Biochemist: The target is the Brix domain of Saccharomyces cerevisiae ribosome production factor 1: PKIFLTTNVNAKKSAYEFANILIEILPNVTFVKRKFGYKLKEISDICIKRNFTDIVIINEDKKKVTGLTFIHLPEGPTFYFKLSSFVEVKKIVGHGRPTSHIPELILNNFQTRLGQTVGRLFQSILPQNPDIEGRQVITLHNQRDYIFFRRHRYVFKDNERVGLQELGPQFTLKLKRLQRGIKE

The starting design is a 69-residue minibinder: GLEEELKRYLRILKATEKRLEEAIEEARRRGSRSAASKNRQLRIIISIPIVKMHIRRARKRIREERRRQ

The predicted pose of the binder on its target:
Amino acid sequence: PKIFLTTNVNAKKSAYEFANILIEILPNVTFVKRKFGYKLKEISDICIKRNFTDIVIINEDKKKVTGLTFIHLPEGPTFYFKLSSFVEVKKIVGHGRPTSHIPELILNNFQTRLGQTVGRLFQSILPQNPDIEGRQVITLHNQRDYIFFRRHRYVFKDNERVGLQELGPQFTLKLKRLQRGIKE
Amino acid sequence: GLEEELKRYLRILKATEKRLEEAIEEARRRGSRSAASKNRQLRIIISIPIVKMHIRRARKRIREERRRQ
């Protein structure tokens, strides 16, 4: 994938901090600050001409990231997720430090028809060529329409257990809108 | 050899998976709705697919080792 990442107009520090997380996680990202005066249709047309496959928009309100929009180019679909329960890495007690290894992706409980559609989105946008030796994993766990994002390093302990060290961040997504087109 | 070590590793992974599945069933049977219980359940839920992923890899590596011989 070739991903165009931007924010809402007049985004503040929290949106840019979240953008840095997405740049680290998503493959082949170009981040561009949102320019005043450009409508989404205009941005989409430019991105199509430049062979972008997807647009990701960080929505911020009152200095807080509140949503993520994923647009598949050239003709959709478009997904809007409400984002909640954000916990930044530095606030996670005992967190580890991620390495440059590409993490593995685990999608849990995306079995329903809608779940499969959402799962295909995440599988298309998140890295597909993991570095197994890094033992890093991104988990998206869907429970009752809430999707929990977690990132860990794992180790097998004493032939009996899986040790998980959290790398962060934590956040929760809930699908609020799914549209066939780019935007209505 | 390498094949025997991979088979031993596979047996350990399968035992680990079984134990984790039993643990999540026990946690669900207890019925606690506390935040701590839900966090413990989430860690088990995350661990199971990690083990399954490595089971698949161990099987693939065994097949590859047999082909090389």

Where do they meet?

Structural biologist: Mostly on the target's beta strands and an adjoining loop. Every structure and binding outcome here is computed, not measured. The binder's second helix lies across target residues including Ile106, Val137, Tyr154, Phe156 and Val162, while its first helix reaches Phe156, Asn159 and Glu160. All residues numbered above 100 are the target's.

Biochemist: Would you classify binding with M53L, in the second helix, as increased, decreased or unchanged?

Structural biologist: Probably decreased, by the prediction. Binder Met53 rests against target Glu104. Leucine keeps that contact and adds Ile106, while binder Leu42 shifts from His141 to Phe148. Those contacts don't explain a loss. The starting design remains the current lead.

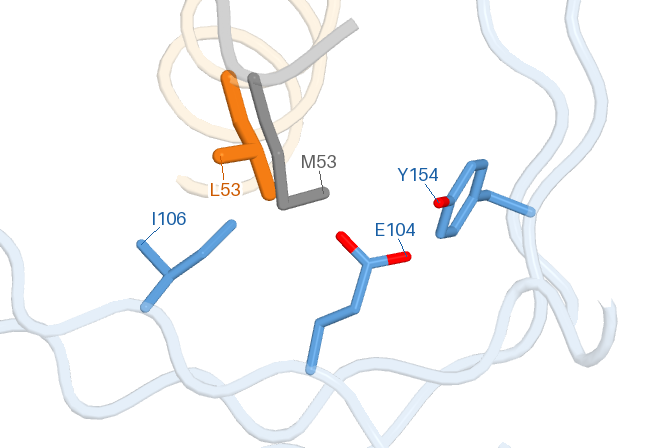
M53L near target Glu104, Ile106 and Tyr154, with the old side chain gray, the new one orange and target residues blue. The close-ups each come from a single predicted structure, whose polar contacts are dashed; the discussion ignores those that don't recur across predictions.

Biochemist: What does I50E do to the interaction?

Structural biologist: It is predicted to loosen it greatly. Binder Ile50 nestles against target Val137, Tyr154 and Phe156, and with glutamate the candidate has no reliable placement. Burying a charge in that hydrophobic patch is presumably costly.

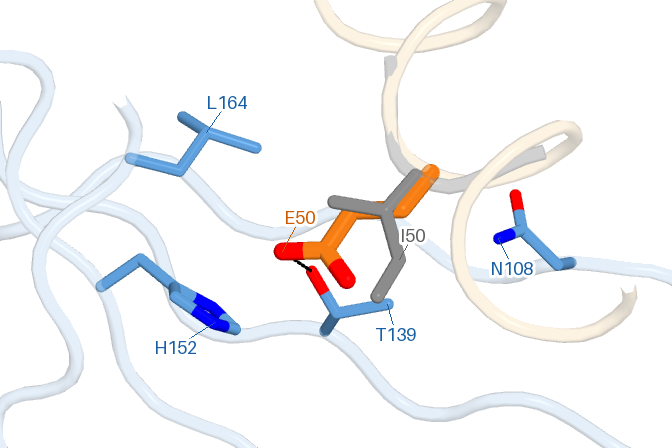
I50E, with the old binder laid onto the new pose, beside target Asn108, Thr139, His152 and Leu164.

Biochemist: Does the candidate with I50A and M53R hold on more tightly?

Structural biologist: Seemingly not; its predicted grip is far looser, and again no dependable arrangement emerges. Alanine may leave Ile50's patch underfilled, though this candidate cannot separate the two mutations.

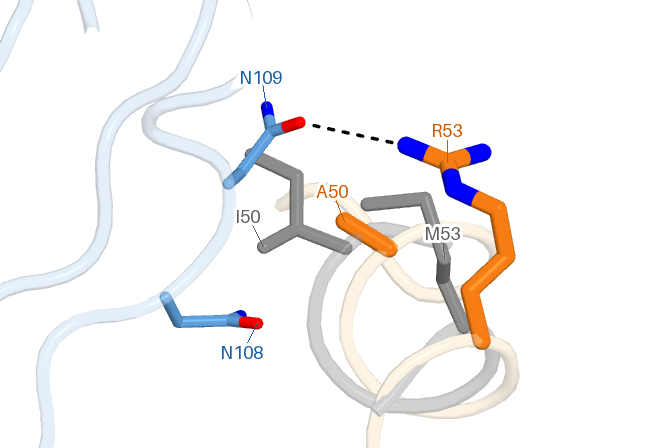
I50A and M53R, with the old binder laid onto the new pose, beside target Asn108 and Asn109.

Biochemist: Could I12T, in the first helix, together with M53R weaken the interaction?

Structural biologist: Unlikely; they are predicted to strengthen it, and both enter the current lead. Binder Arg53 forms a salt bridge with target Glu104, where methionine only packed, although binder Arg57 loses its own bridge there. Thr12 gives up isoleucine's contact with Asn159. Neither mutation can take sole credit, but Arg53 seems tolerable, which points to alanine as the previous candidate's problem.

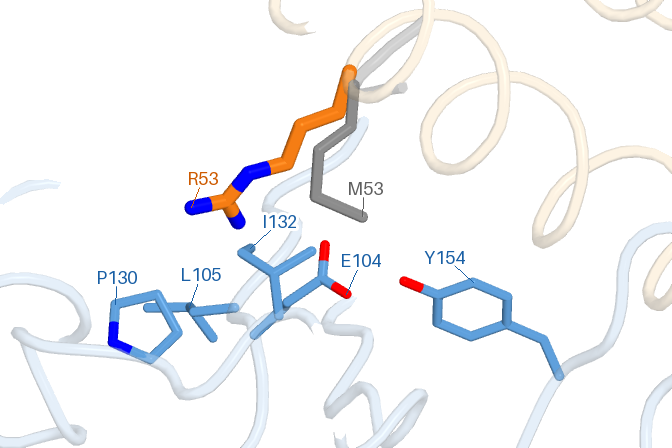
M53R among target Glu104, Leu105, Pro130, Ile132 and Tyr154.

Biochemist: Is binding increased, decreased or unchanged by R43L, in the second helix?

Structural biologist: Decreased, in the prediction. Binder Arg43 lies against target Leu164 and hydrogen-bonds to its backbone. Leucine keeps the packing, but its side chain cannot make that bond. Binder Ile50 also loses Val137, and His54 its packing against Tyr154. A long, positively charged side chain may suit this spot better.

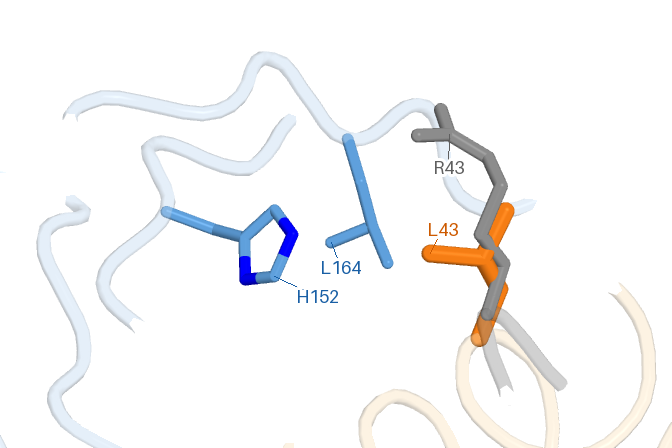
R43L beside target His152 and Leu164.

Biochemist: Tell me what P49L does to the interaction.

Structural biologist: It tightens the modelled interaction and joins the current lead. Binder Pro49 touches target Ile106, whereas leucine reaches Asn108 too. Elsewhere, binder Asn39 gains a hydrogen bond to Arg150, Leu42 meets Phe148, and Arg57 regains its bridge to Glu104. Proline lacks the backbone hydrogen that helical bonding needs, so leucine may steady the second helix as well as cover more surface.

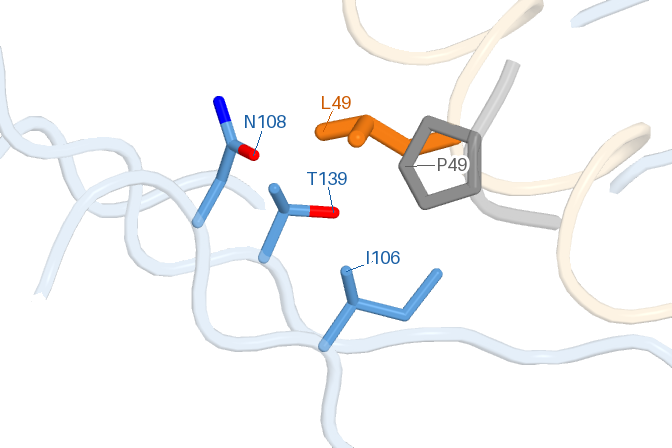
P49L beside target Ile106, Asn108 and Thr139.

Biochemist: Does a candidate combining T16K, I50F, H54I and R57V grip more tightly?

Structural biologist: Seemingly not; its computed hold is much weaker, with no trustworthy bound position. In the current lead, binder Thr16 hydrogen-bonds to the target's Glu160 backbone, Ile50 fills the hydrophobic patch, His54 hydrogen-bonds to Tyr154, and Arg57 pairs with Glu104. All change at once, so the blame cannot be assigned.

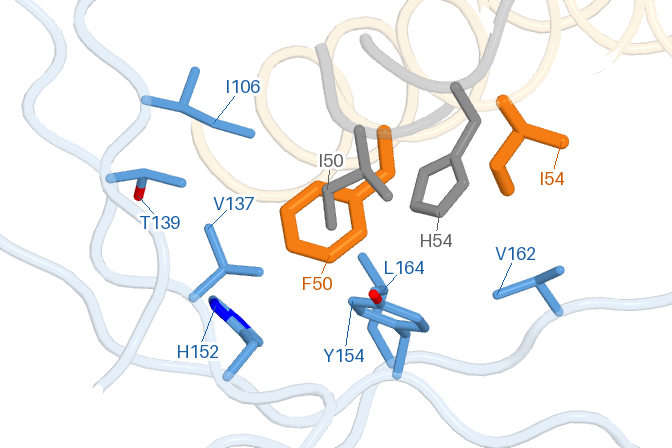
I50F and H54I with target Ile106, Val137, Thr139, His152, Tyr154, Val162 and Leu164.

Biochemist: Could R57W alone weaken the interaction?

Structural biologist: Yes, it is expected to weaken it severely. Binder Arg57 bridges to target Glu104 and leans on Ile132, while tryptophan finds no lasting contact. The bridge from binder Arg19 to Glu160 and the bond from Asn39 to Arg150 also disappear. A rigid, neutral ring apparently cannot replace arginine's reach and charge.

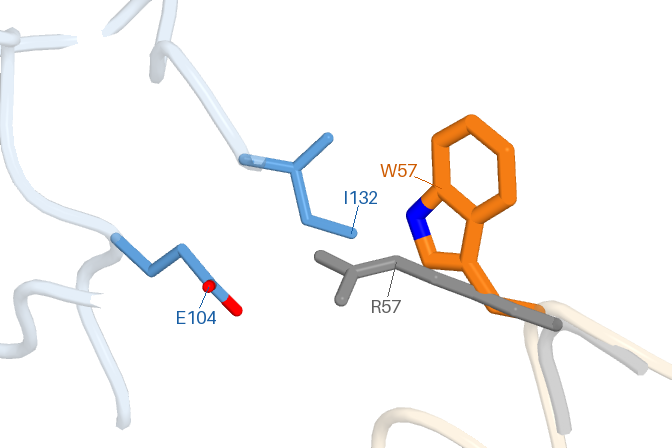
R57W beside target Glu104 and Ile132.

Biochemist: How would you classify binding with A15R and S47Y, one in each helix?

Structural biologist: As decreased, in the prediction. Binder Arg15 turns alanine's packing against target Glu160 into a salt bridge. Tyr47 keeps serine's contact with Val162, bonds to its backbone and reaches Leu164. However, binder Leu13 loses Phe156, and Thr16 stops packing against Glu160 and Arg161. The larger side chains may gain their contacts by displacing the first helix.

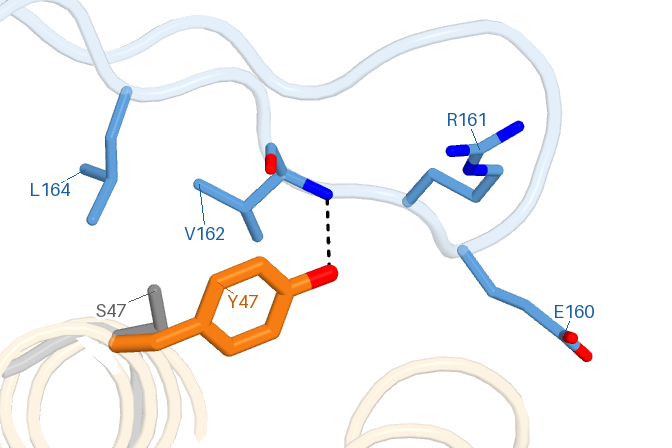
S47Y with target Glu160, Arg161, Val162 and Leu164.

Biochemist: What do L13Y, R19N, V51F and R53F do together?

Structural biologist: They loosen the predicted interaction sharply. In the binder's first helix, Tyr13 loses leucine's contact with target Phe156, and Asn19 loses arginine's bridge to Glu160. Phe51 presses against Phe156, Arg161 and Val162, where valine only grazed the surface. Phe53 trades arginine's Glu104 bridge and Leu105 backbone bond for packing against Glu104 and Ile106. The added aromatic contact seemingly fails to repay the losses.

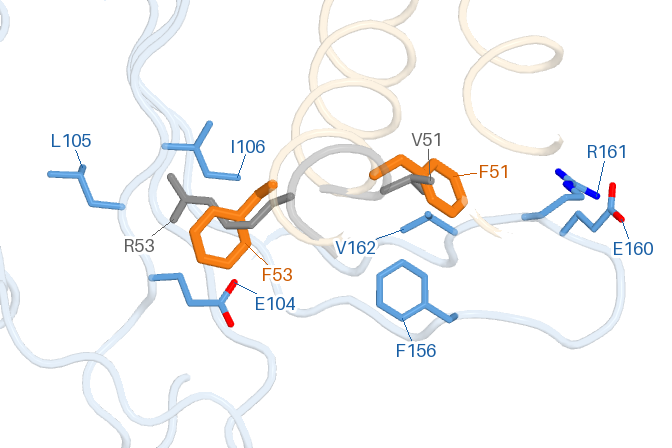
V51F and R53F with target Glu104, Leu105, Ile106, Phe156, Glu160, Arg161 and Val162.

Biochemist: Does the candidate with K7R, T12I, V51A and R53M hold on more tightly?

Structural biologist: Seemingly yes, by a slight predicted margin, making it the current lead. Binder Ile12 sits against target Phe156 and Glu160, where threonine only brushed Glu160, and Arg8 gains backbone bonds to Phe156 and Lys157. Met53 exchanges arginine's polar bonds for packing against Glu104 and Ile106. Ala51, like valine, hardly reaches the target, and position 7 has no stable contact either way. A reseated first helix may help, but no mutation is isolated.

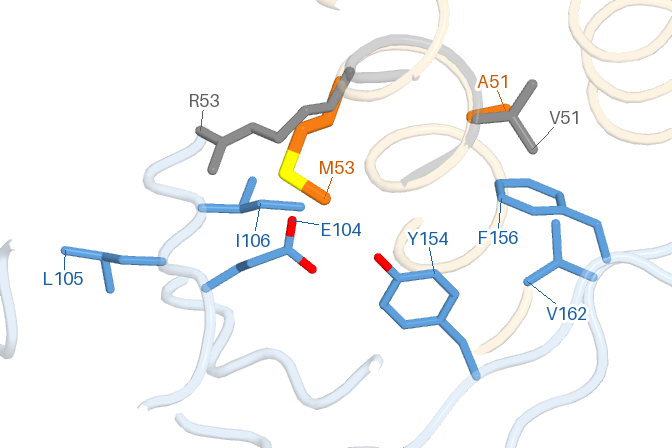
R53M and V51A with target Glu104, Leu105, Ile106, Tyr154, Phe156 and Val162.

Biochemist: Could Y9L, in the first helix, weaken the interaction?

Structural biologist: Unlikely; predicted binding stays similar, and the current lead stands. Leucine touches target Phe156 as binder Tyr9 does, suggesting the ring is dispensable. Neighboring Arg8 trades contacts with Phe156, Lys157 and Asp158 for Asn159.

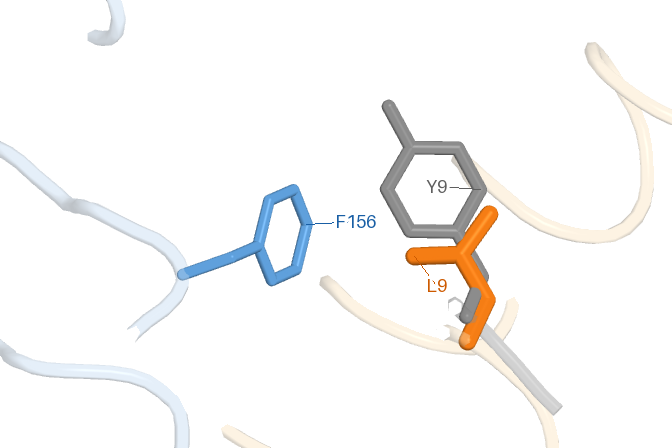
Y9L beside target Phe156.

Biochemist: Does I50W leave binding increased, decreased or unchanged?

Structural biologist: Greatly decreased, as modelled. Tryptophan retains binder Ile50's contacts with target Tyr154, Phe156 and Val162 but loses Val137. Binder Arg8 also loses its backbone bonds and its bridge to Asp158. Hydrophobicity alone seems insufficient; the ring is probably the wrong size and shape for this patch.

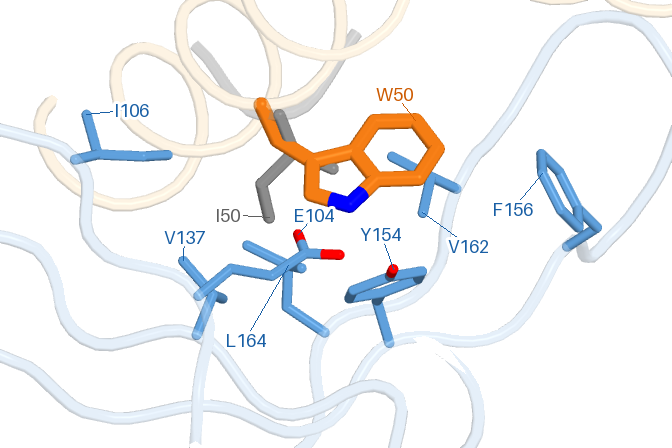
I50W among target Glu104, Ile106, Val137, Tyr154, Phe156, Val162 and Leu164.

Biochemist: What do Y9F and R43K do to the interaction?

Structural biologist: Nothing notable; it is predicted to hold, and neither is kept. Binder Phe9 preserves the contact with target Phe156 without tyrosine's hydroxyl. Lys43 lies against Leu164 like Arg43, which already lacks its backbone bond in the current lead. That fits a preference for length and positive charge there.

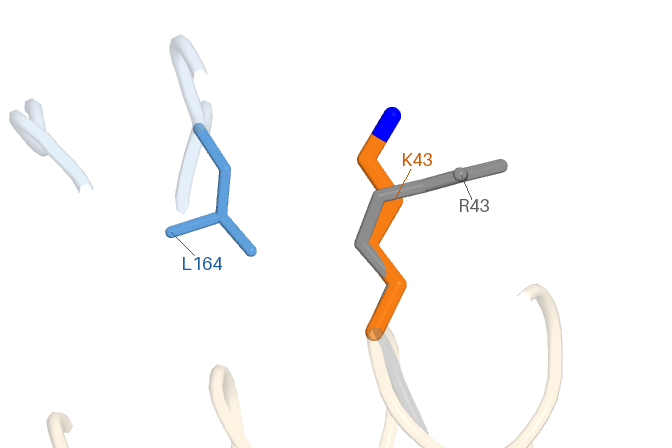
R43K beside target Leu164.

Biochemist: Which design comes out best overall?

Structural biologist: The current lead: GLEEELRRYLRILKATEKRLEEAIEEARRRGSRSAASKNRQLRIIISILIAKMHIRRARKRIREERRRQ

It is predicted to bind far better than the start. Positions 12 and 53 have reverted, leaving K7R, P49L and V51A, of which only P49L shows its benefit in isolation.

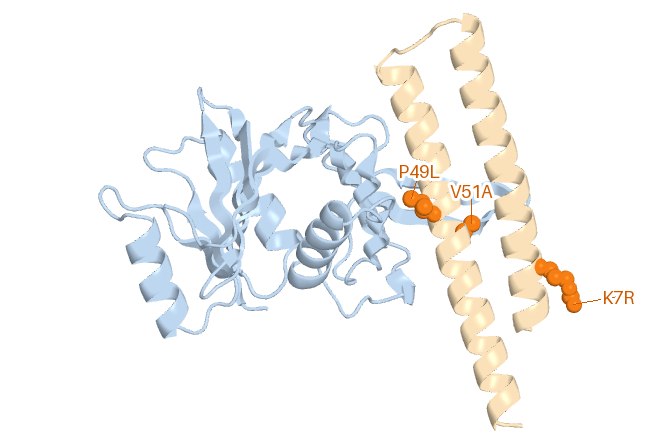
The final complex, with the target pale blue, the binder pale orange and the side chains changed by K7R, P49L and V51A as orange spheres.

Biochemist: So what does this target want from a binder?

Structural biologist: The predictions favor a helix laying aliphatic side chains across the strands: Ile50 against target Val137, Tyr154, Phe156 and Val162, and leucine rather than proline at 49, over Ile106 and Asn108. Binder Leu42, Ile45, Ile46 and His54 extend that face, though none is varied alone. At its edges, they favor Arg57 pairing with target Glu104, and arginine or lysine at 43 beside Leu164. Position 53 accommodates methionine or arginine.

The first helix adds hydrophobic contact with target Phe156 from positions 9 and 12, plus arginines near Asp158 and Glu160. The predictions disfavor glutamate, tryptophan and probably alanine at 50, tryptophan at 57, leucine at 43, and bulky combinations that gain local contacts while sacrificing packing along the first helix.